# Fitting a minibinder to a Mesorhizobium thioesterase

The binder covers a surface of this Mesorhizobium thioesterase made of an exposed β-strand edge, the start of a neighboring helix, and the C-terminal tail. Everything said here about binding comes from computed structures and outcomes, with nothing measured.

Target sequence: MSIASPFISEPMEIQREWCGAAEQLANAYYNVVFDRGAEGAFESLGMGTGYTQRRGLSFYTAEAHVCFIRPLHAGDQVVVKFQILDFDEKRIRSYQEIHHLDGWLAATTEVMSLHVDLDGPRVVPFPDDVKERLDAMAAAHATLPLPERAGRHIEIS

Starting binder, 63 residues: MRRYKIEAVLKDPDGNIYPFTFIEDADDPNDAYSLFLEDLAEADVFPFNSELTLRSIIPLEDI

Structure prediction before any mutation:
């Protein structure tokens, strides 16, 4: 089976209930679009729907960097592109882009996800079956150019 | 339901840097992050061409 590189979500329509004034997507709801857009990628890793119910395991956002580039409005059609940047035995660093179907970039996020056992909770290694799929997806995504907005952070000093 | 301390930094289009510390009562860290984003957007500090960095989500105590 070929592995999508990058992973690309099915098209999604921006919902009116995510929007505020002038039917503009509220900045907080960009994260809803990112989360829904990444579902298929995590499903192909074996961490999709039912993962928590079946195995008592989950993954939490520990760090994130978000760029808000261009506003979206209710009724806009978008896709989310997802790629793995790096991972180890218990963490995934990923990068996502929201693209309007007309071809323009709306927002980006880089996320560090921690894998957790909910009986605790505590950080635990990925199960072997997930690790194997993660190895394969990361290898496929390693052929992609480094995204322009990846590896960025904001210094306070 | 737990209480979470969230530390984040916003860089606006002019390059100004704004640190934030928020407390959110949520079911898990992902819910806490979502609530934080909603609260931040309501405070009208969220301009386009800005960048937000989530530094940490730290559980405090059960509530």
């Amino acid at each position: 089976m070929s592995i999508a590189s990058p992973f690309i979500s099915e098209p999604m329509e921006i919902q009116r209930e995510w929007c505020g004034a002038a039917e503009q997507l509220a900045n907080a709801y960009y994260n809803v679009v990112f989360d829904r857009g990444a579902e298929g990628a995590f499903e192909s890793l074996g961490m999709g729907t039912g993962y928590t119910q079946r195995r008592g395991l989950s993954f939490y956002t520990a760090e994130a960097h978000v760029c808000f580039i261009r506003p979206l409005h209710a009724g806009d059609q978008v896709v989310v592109k997802f790629q793995i940047l790096d991972f180890d035995e218990k963490r995934i660093r990923s990068y996502q882009e929201i693209h309007h179907l007309d071809g323009w970039l709306a927002a980006t996020t880089e996320v560090m996800s921690l894998h957790v056992d909910l009986d605790g909770p505590r950080v635990v290694p990925f199960p072997d079956d997930v690790k194997e799929r993660l190895d394969a997806m990361a290898a496929a995504h390693a052929t992609l150019p480094l995204p322009e907005r990846a590896g960025r952070h904001i210094e306070i000093s | 339901m737990r209480r979470y301390k969230i530390e984040a930094v916003l860089k606006d289009p002019d390059g100004n840097i704004y640190p934030f510390t928020f407390i959110e009562d949520a079911d898990d860290p992902n819910d806490a992050y979502s609530l934080f984003l909603e609260d931040l957007a309501e405070a009208d500090v969220f301009p386009f061409n800005s960048e937000l960095t989530l530094r940490s989500i730290i559980p405090l105590e059960d509530i």

In the starting model, binder residues S50, L52 and L54 pair through their backbones with target F68, V66 and A64. The binder's helix lies across target A28, N31 and Y60, and its sheet meets I154 and I156 in the tail. Each variant is made from the running best and compared with it.

## 1. A41D

As a result of A41D, the binder is predicted to gain affinity. In the binder's helix, A41 only grazes target A28. The aspartate packs against that residue and hydrogen-bonds to the backbone of target N27 and A28. The first turn of a helix has unpaired amide groups, so a short carboxylate probably suits this spot by capping them. A41D is carried forward.

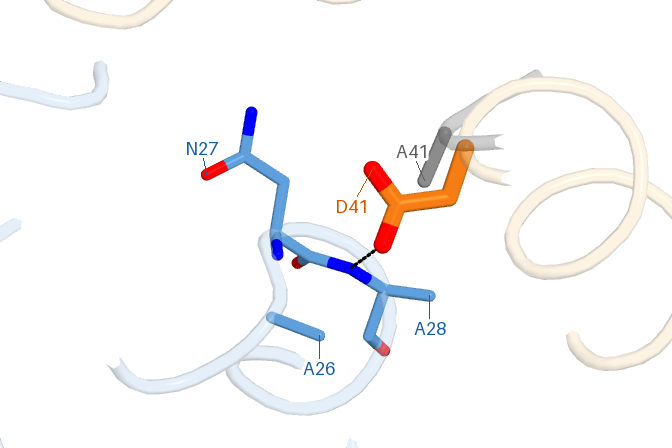
A41D beside target A26, N27 and A28, with the old side chain in gray, the new one in orange and target residues in blue. In every panel, a dashed line is a polar contact in that particular model; the text counts only contacts that most of the models share.

## 2. F46L

Predicted affinity after F46L is essentially unchanged. Leucine at this binder loop position keeps both the backbone hydrogen bond to target N27 and the packing against N27 and F68, while binder F48 also touches N27. A sizable hydrophobic group seems sufficient, with or without a ring. The running best keeps F46.

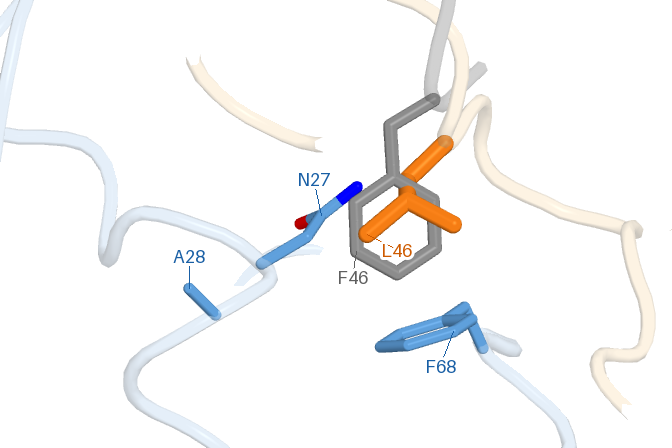
F46L with target N27, A28 and F68.

## 3. N30D

If the binder takes on N30D, its engagement with the target will likely be impaired. Near the start of the binder's helix, N30 hydrogen-bonds to the backbone of target F59 and T61 and packs on Y60. Aspartate still touches Y60 and bonds to T61, but loses the bond to F59. An amide can both donate and accept hydrogen bonds, whereas a carboxylate only accepts, which plausibly explains the loss. N30 stays.

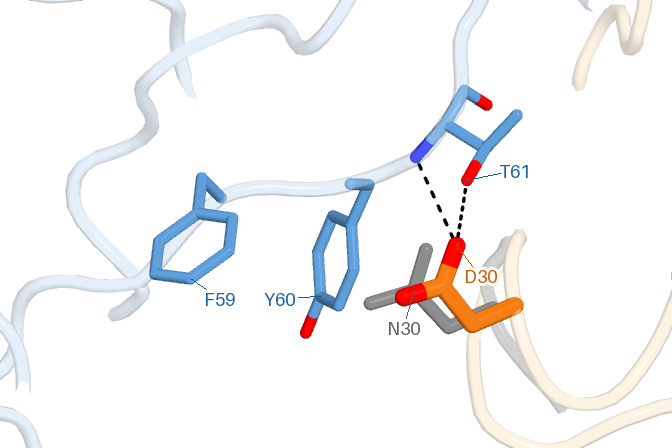
N30D with target F59, Y60 and T61.

## 4. F48V

With F48V, the binder may well bind far less avidly. In the running best, this loop phenylalanine nestles among target Y30, F68, I69, R70 and P71. The valine variant cannot be placed on the target with any confidence, so there are no new contacts to interpret. Presumably the small, branched side chain cannot fill the space occupied by the ring. F48 is retained.

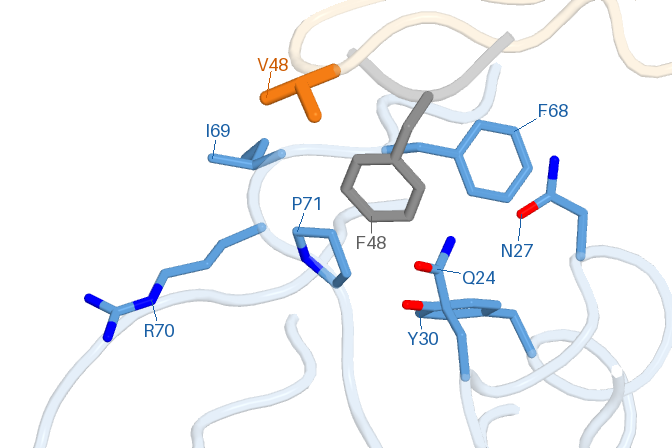
F48V with target residues including Y30, F68, I69, R70 and P71.

## 5. D31E

Consider D31E: relative to the running best, computed affinity is neither raised nor lowered. Neither acid at this position in the binder's helix makes a lasting contact with the target. The extra methylene preserves the charge and apparently brings nothing useful within reach, so D31 remains.

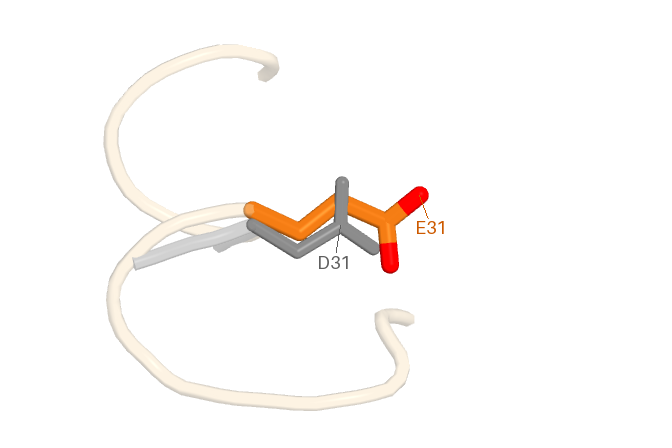
D31E, with no target residue close enough to be drawn.

## 6. L37F

L37F is predicted to cost affinity. Leucine on the binder's helix packs against target A28 and N31, and phenylalanine touches the same pair. The contacts alone do not explain the decline, though a rigid, larger ring may fit less comfortably between the two helices. The running best keeps leucine.

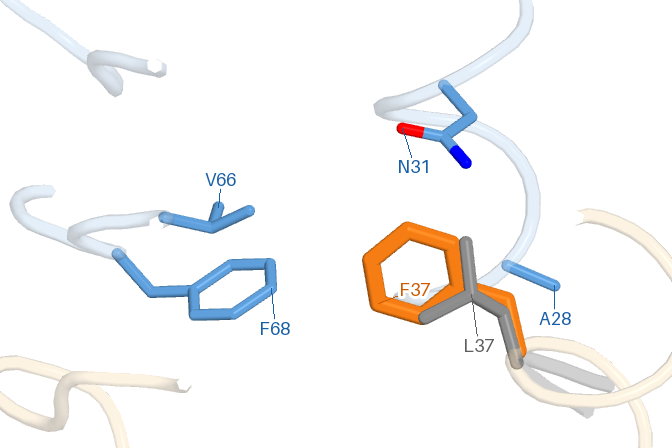
L37F with target A28, N31, V66 and F68.

## 7. E51W

Modelled affinity after E51W is sharply reduced. On the binder's pairing strand, E51 packs on target H65 and C67, hydrogen-bonds to H65 and forms a salt bridge with R152. Tryptophan keeps the packing and reaches target R149, but gives up both polar interactions. Binder F46 also loses its backbone bond to target N27, although D41 gains contacts nearby. Added bulk appears to be a poor substitute for charge complementarity, and E51 stays.

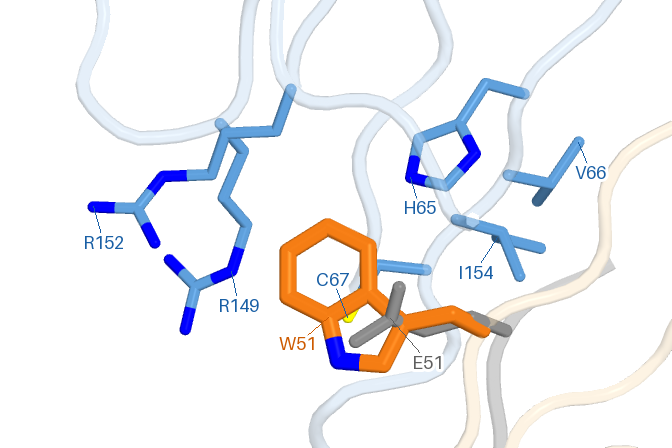
E51W with target residues including H65, C67, R149 and R152.

## 8. P29K

If the binder takes on P29K, its engagement will likely be severely impaired. Both proline and lysine pack on target Y60, but in the variant binder Y33 loses contact with target A64. These small changes hardly account for so large an effect. Proline is well suited to the first turn of the binder's helix, and it may both hold that turn in shape and offer the tyrosine a firmer surface. P29 is retained.

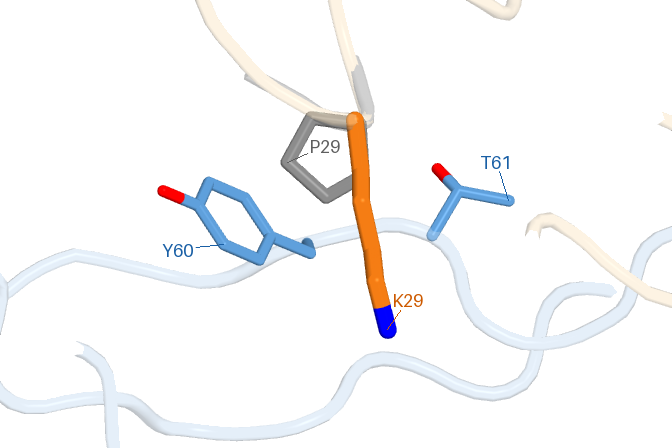
P29K with target Y60 and T61.

## 9. R55V

With R55V, the binder is expected to bind much less avidly. From the binder's pairing strand, R55 hydrogen-bonds to the backbone of target I154. Valine has neither the length nor the donor groups for this, and merely brushes target A62 and E63. The backbone bond from binder F46 to target N27 disappears too. The arginine probably helps secure the target's tail, and it stays.

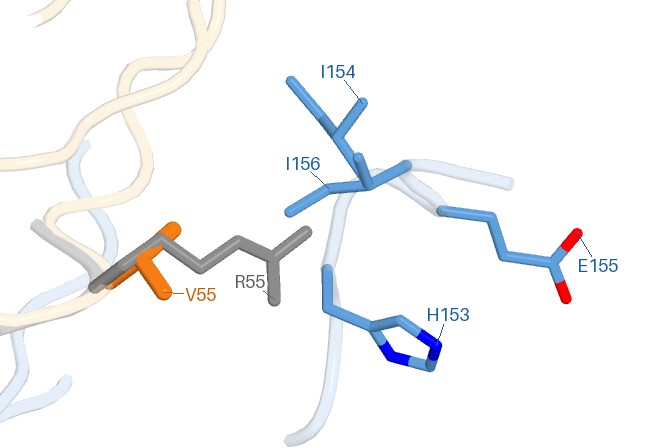
R55V with target H153, I154, E155 and I156.

## 10. N49G

Consider N49G: relative to the running best, predicted affinity is raised. In the loop leading into the binder's pairing strand, N49 makes a backbone-to-backbone hydrogen bond with target F68, whereas glycine only skims that residue. The gain is therefore not explained by the contacts. Glycine adopts backbone angles that are costly for other residues, so it may relieve strain next to binder F48. The running best becomes A41D/N49G.

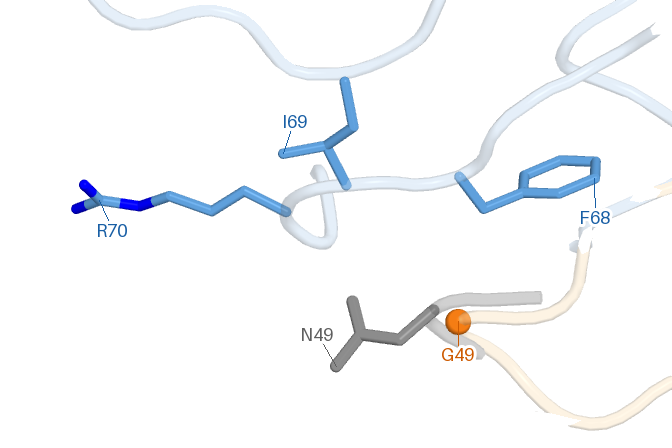
N49G with target F68, I69 and R70.

## 11. T53D

As a result of T53D, predicted affinity is neither gained nor lost. On the binder's pairing strand, T53 hydrogen-bonds to target H65 and the backbone of I154, and also packs on I154. Aspartate preserves these contacts and adds packing on target H153, while binder L52 loses a backbone bond to H65. Either small polar residue seems able to bridge the target's strand and tail. T53 remains.

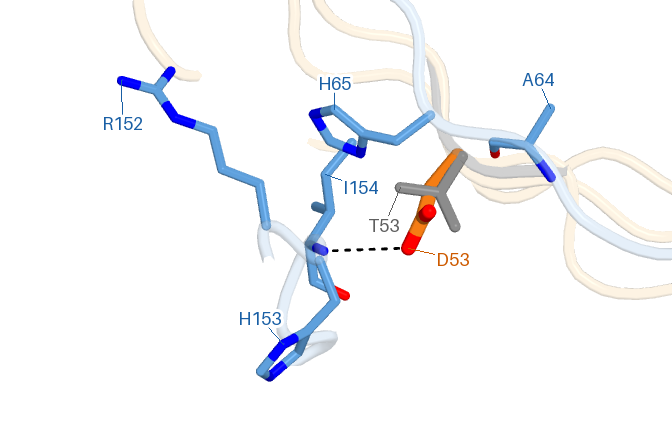
T53D with target residues including H65, H153 and I154.

## 12. E38V

Expected affinity after E38V is about the same. E38, on the binder's helix, lies at the fringe of target A28 and Y29. Valine packs on A28, but binder D41 loses its hydrogen bonds to the backbone of target N27 and A28. The new packing may offset that loss, or those bonds may be only part of what makes D41 useful. The mutation is not adopted.

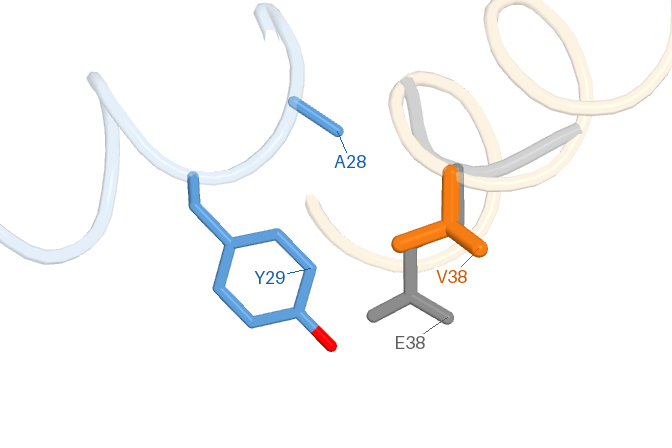
E38V with target A28 and Y29.

## 13. I17K

If the binder takes on I17K, its hold on the target will likely weaken. I17, on the binder's second strand, packs against target I154, whereas lysine finds no stable contact. Binder V9 also loses I154, and binder E51 and L52 each lose a contact with target H65. Gains at binder D41 and G49 do not appear to compensate. The charged side chain probably disrupts the small hydrophobic cluster around the tail, so I17 stays.

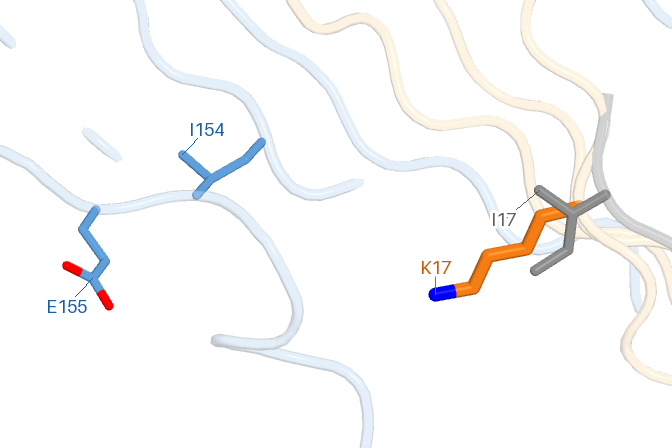
I17K with target I154 and E155.

## 14. S34F

With S34F, the binder may well bind just as before. Serine on the binder's helix makes only glancing contact with target N31, while phenylalanine spreads over target A28, Y29 and V32. There is room for a ring, but covering this part of the target's helix brings no predicted benefit. S34 is kept.

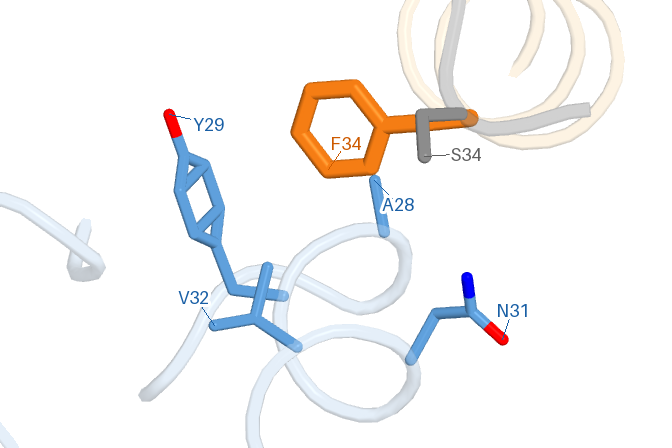
S34F with target A28, Y29, N31 and V32.

## 15. Y33S

Consider Y33S: computed affinity falls below that of the running best. Y33 extends from the binder's helix to target N31, T61 and A64, spanning helix and strand. Serine keeps none of these contacts. Binder L37 also loses target N31, and binder L54 loses target E63, suggesting that the ring supports the packing around it. Y33 is retained.

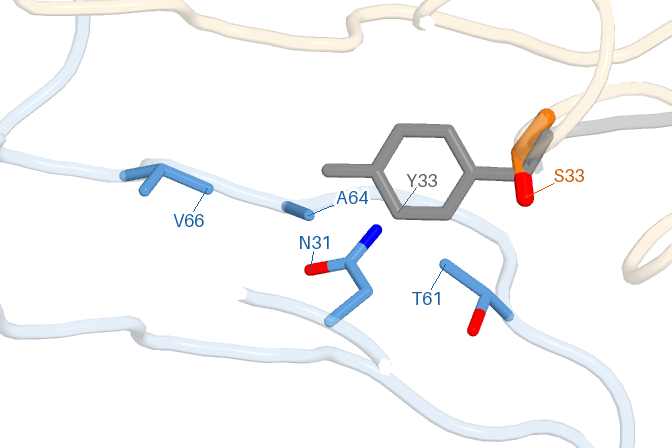
Y33S with target N31, T61, A64 and V66.

## 16. I17N

As a result of I17N, the binder is predicted to lose affinity. Like lysine, asparagine at this strand position fails to maintain contact with target I154. Binder L52 and T53 lose their hydrogen bonds to target H65, and T53 also loses its bond to the I154 backbone, despite gains at binder D41 and G49. Since a neutral polar residue also does worse, the likely common cause is lost hydrophobic packing. I17 stays.

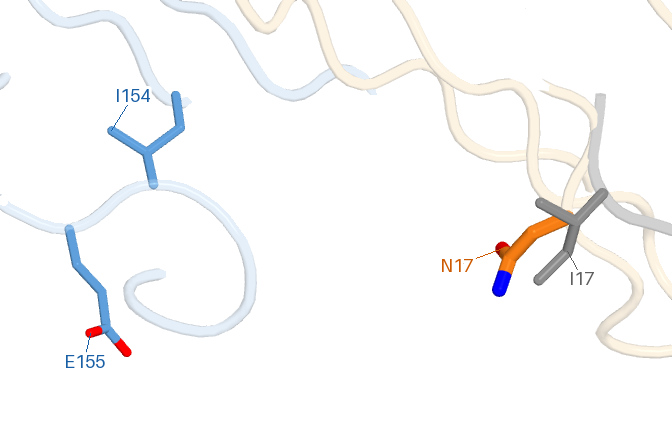
I17N with target I154 and E155.

## 17. E38W

Predicted affinity after E38W is effectively unchanged. Tryptophan on the binder's helix packs against target A28 and Y29, which glutamate only approaches. With an acid, a small hydrophobe and a large aromatic all faring alike, this position seems to lie on a permissive rim of the interface. The running best keeps E38.

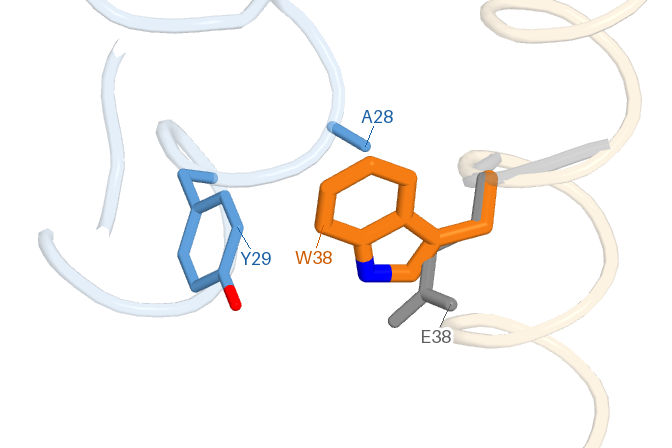
E38W with target A28 and Y29.

## 18. R2A

If the binder takes on R2A, its engagement will likely be preserved. R2, on the binder's first strand, just reaches target P121, and alanine makes no consistent contact. That peripheral touch appears to contribute little. The mutation is not carried forward.

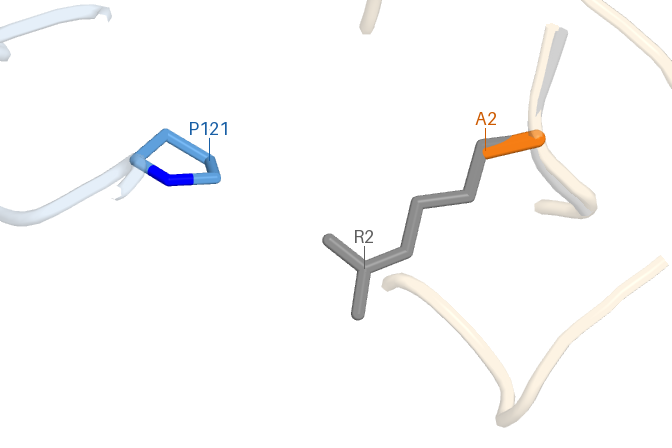
R2A with target P121.

## The resulting design

The best design overall is A41D/N49G. It is predicted to bind far better than the starting binder, and its interface is modelled with confidence.

Final sequence: MRRYKIEAVLKDPDGNIYPFTFIEDADDPNDAYSLFLEDLDEADVFPFGSELTLRSIIPLEDI

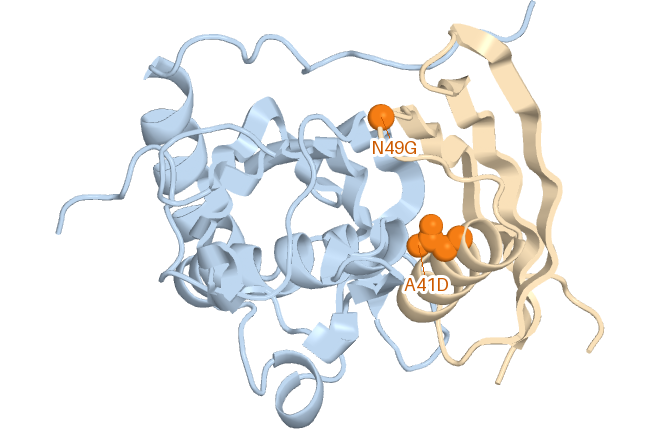
The final complex, with the target in pale blue, the binder in pale orange and side chains that differ from the start as orange spheres.

## What this target wants from a binder

The predictions favor a binder strand paired with target A64, V66 and F68, anchored by a large aromatic at binder position 48 against target Y30 and F68 through P71. Glycine is preferred to asparagine at the adjacent position 49. Along the binder strand, they favor glutamate at 51 for target H65 and R152, a small polar residue at 53, and arginine at 55 to reach the tail's backbone. Target I154 is best met by a hydrophobic side chain at binder position 17.

On the binder's helix, the models prefer proline at 29 against target Y60, an amide at 30 for the target backbone, tyrosine at 33, and leucine at 37. Aspartate at 41 suits the exposed backbone of target N27 and A28.

The changes to avoid, by these predictions, are shrinking binder F48, Y33 or R55, making I17 polar, putting an acid at 30 or lysine at 29, and introducing a bulky ring at 37 or 51. Binder positions 2, 31, 34, 38 and 46 tolerate the substitutions tried, but extra hydrophobic contact with the target's helix from 34 or 38 brings no predicted gain.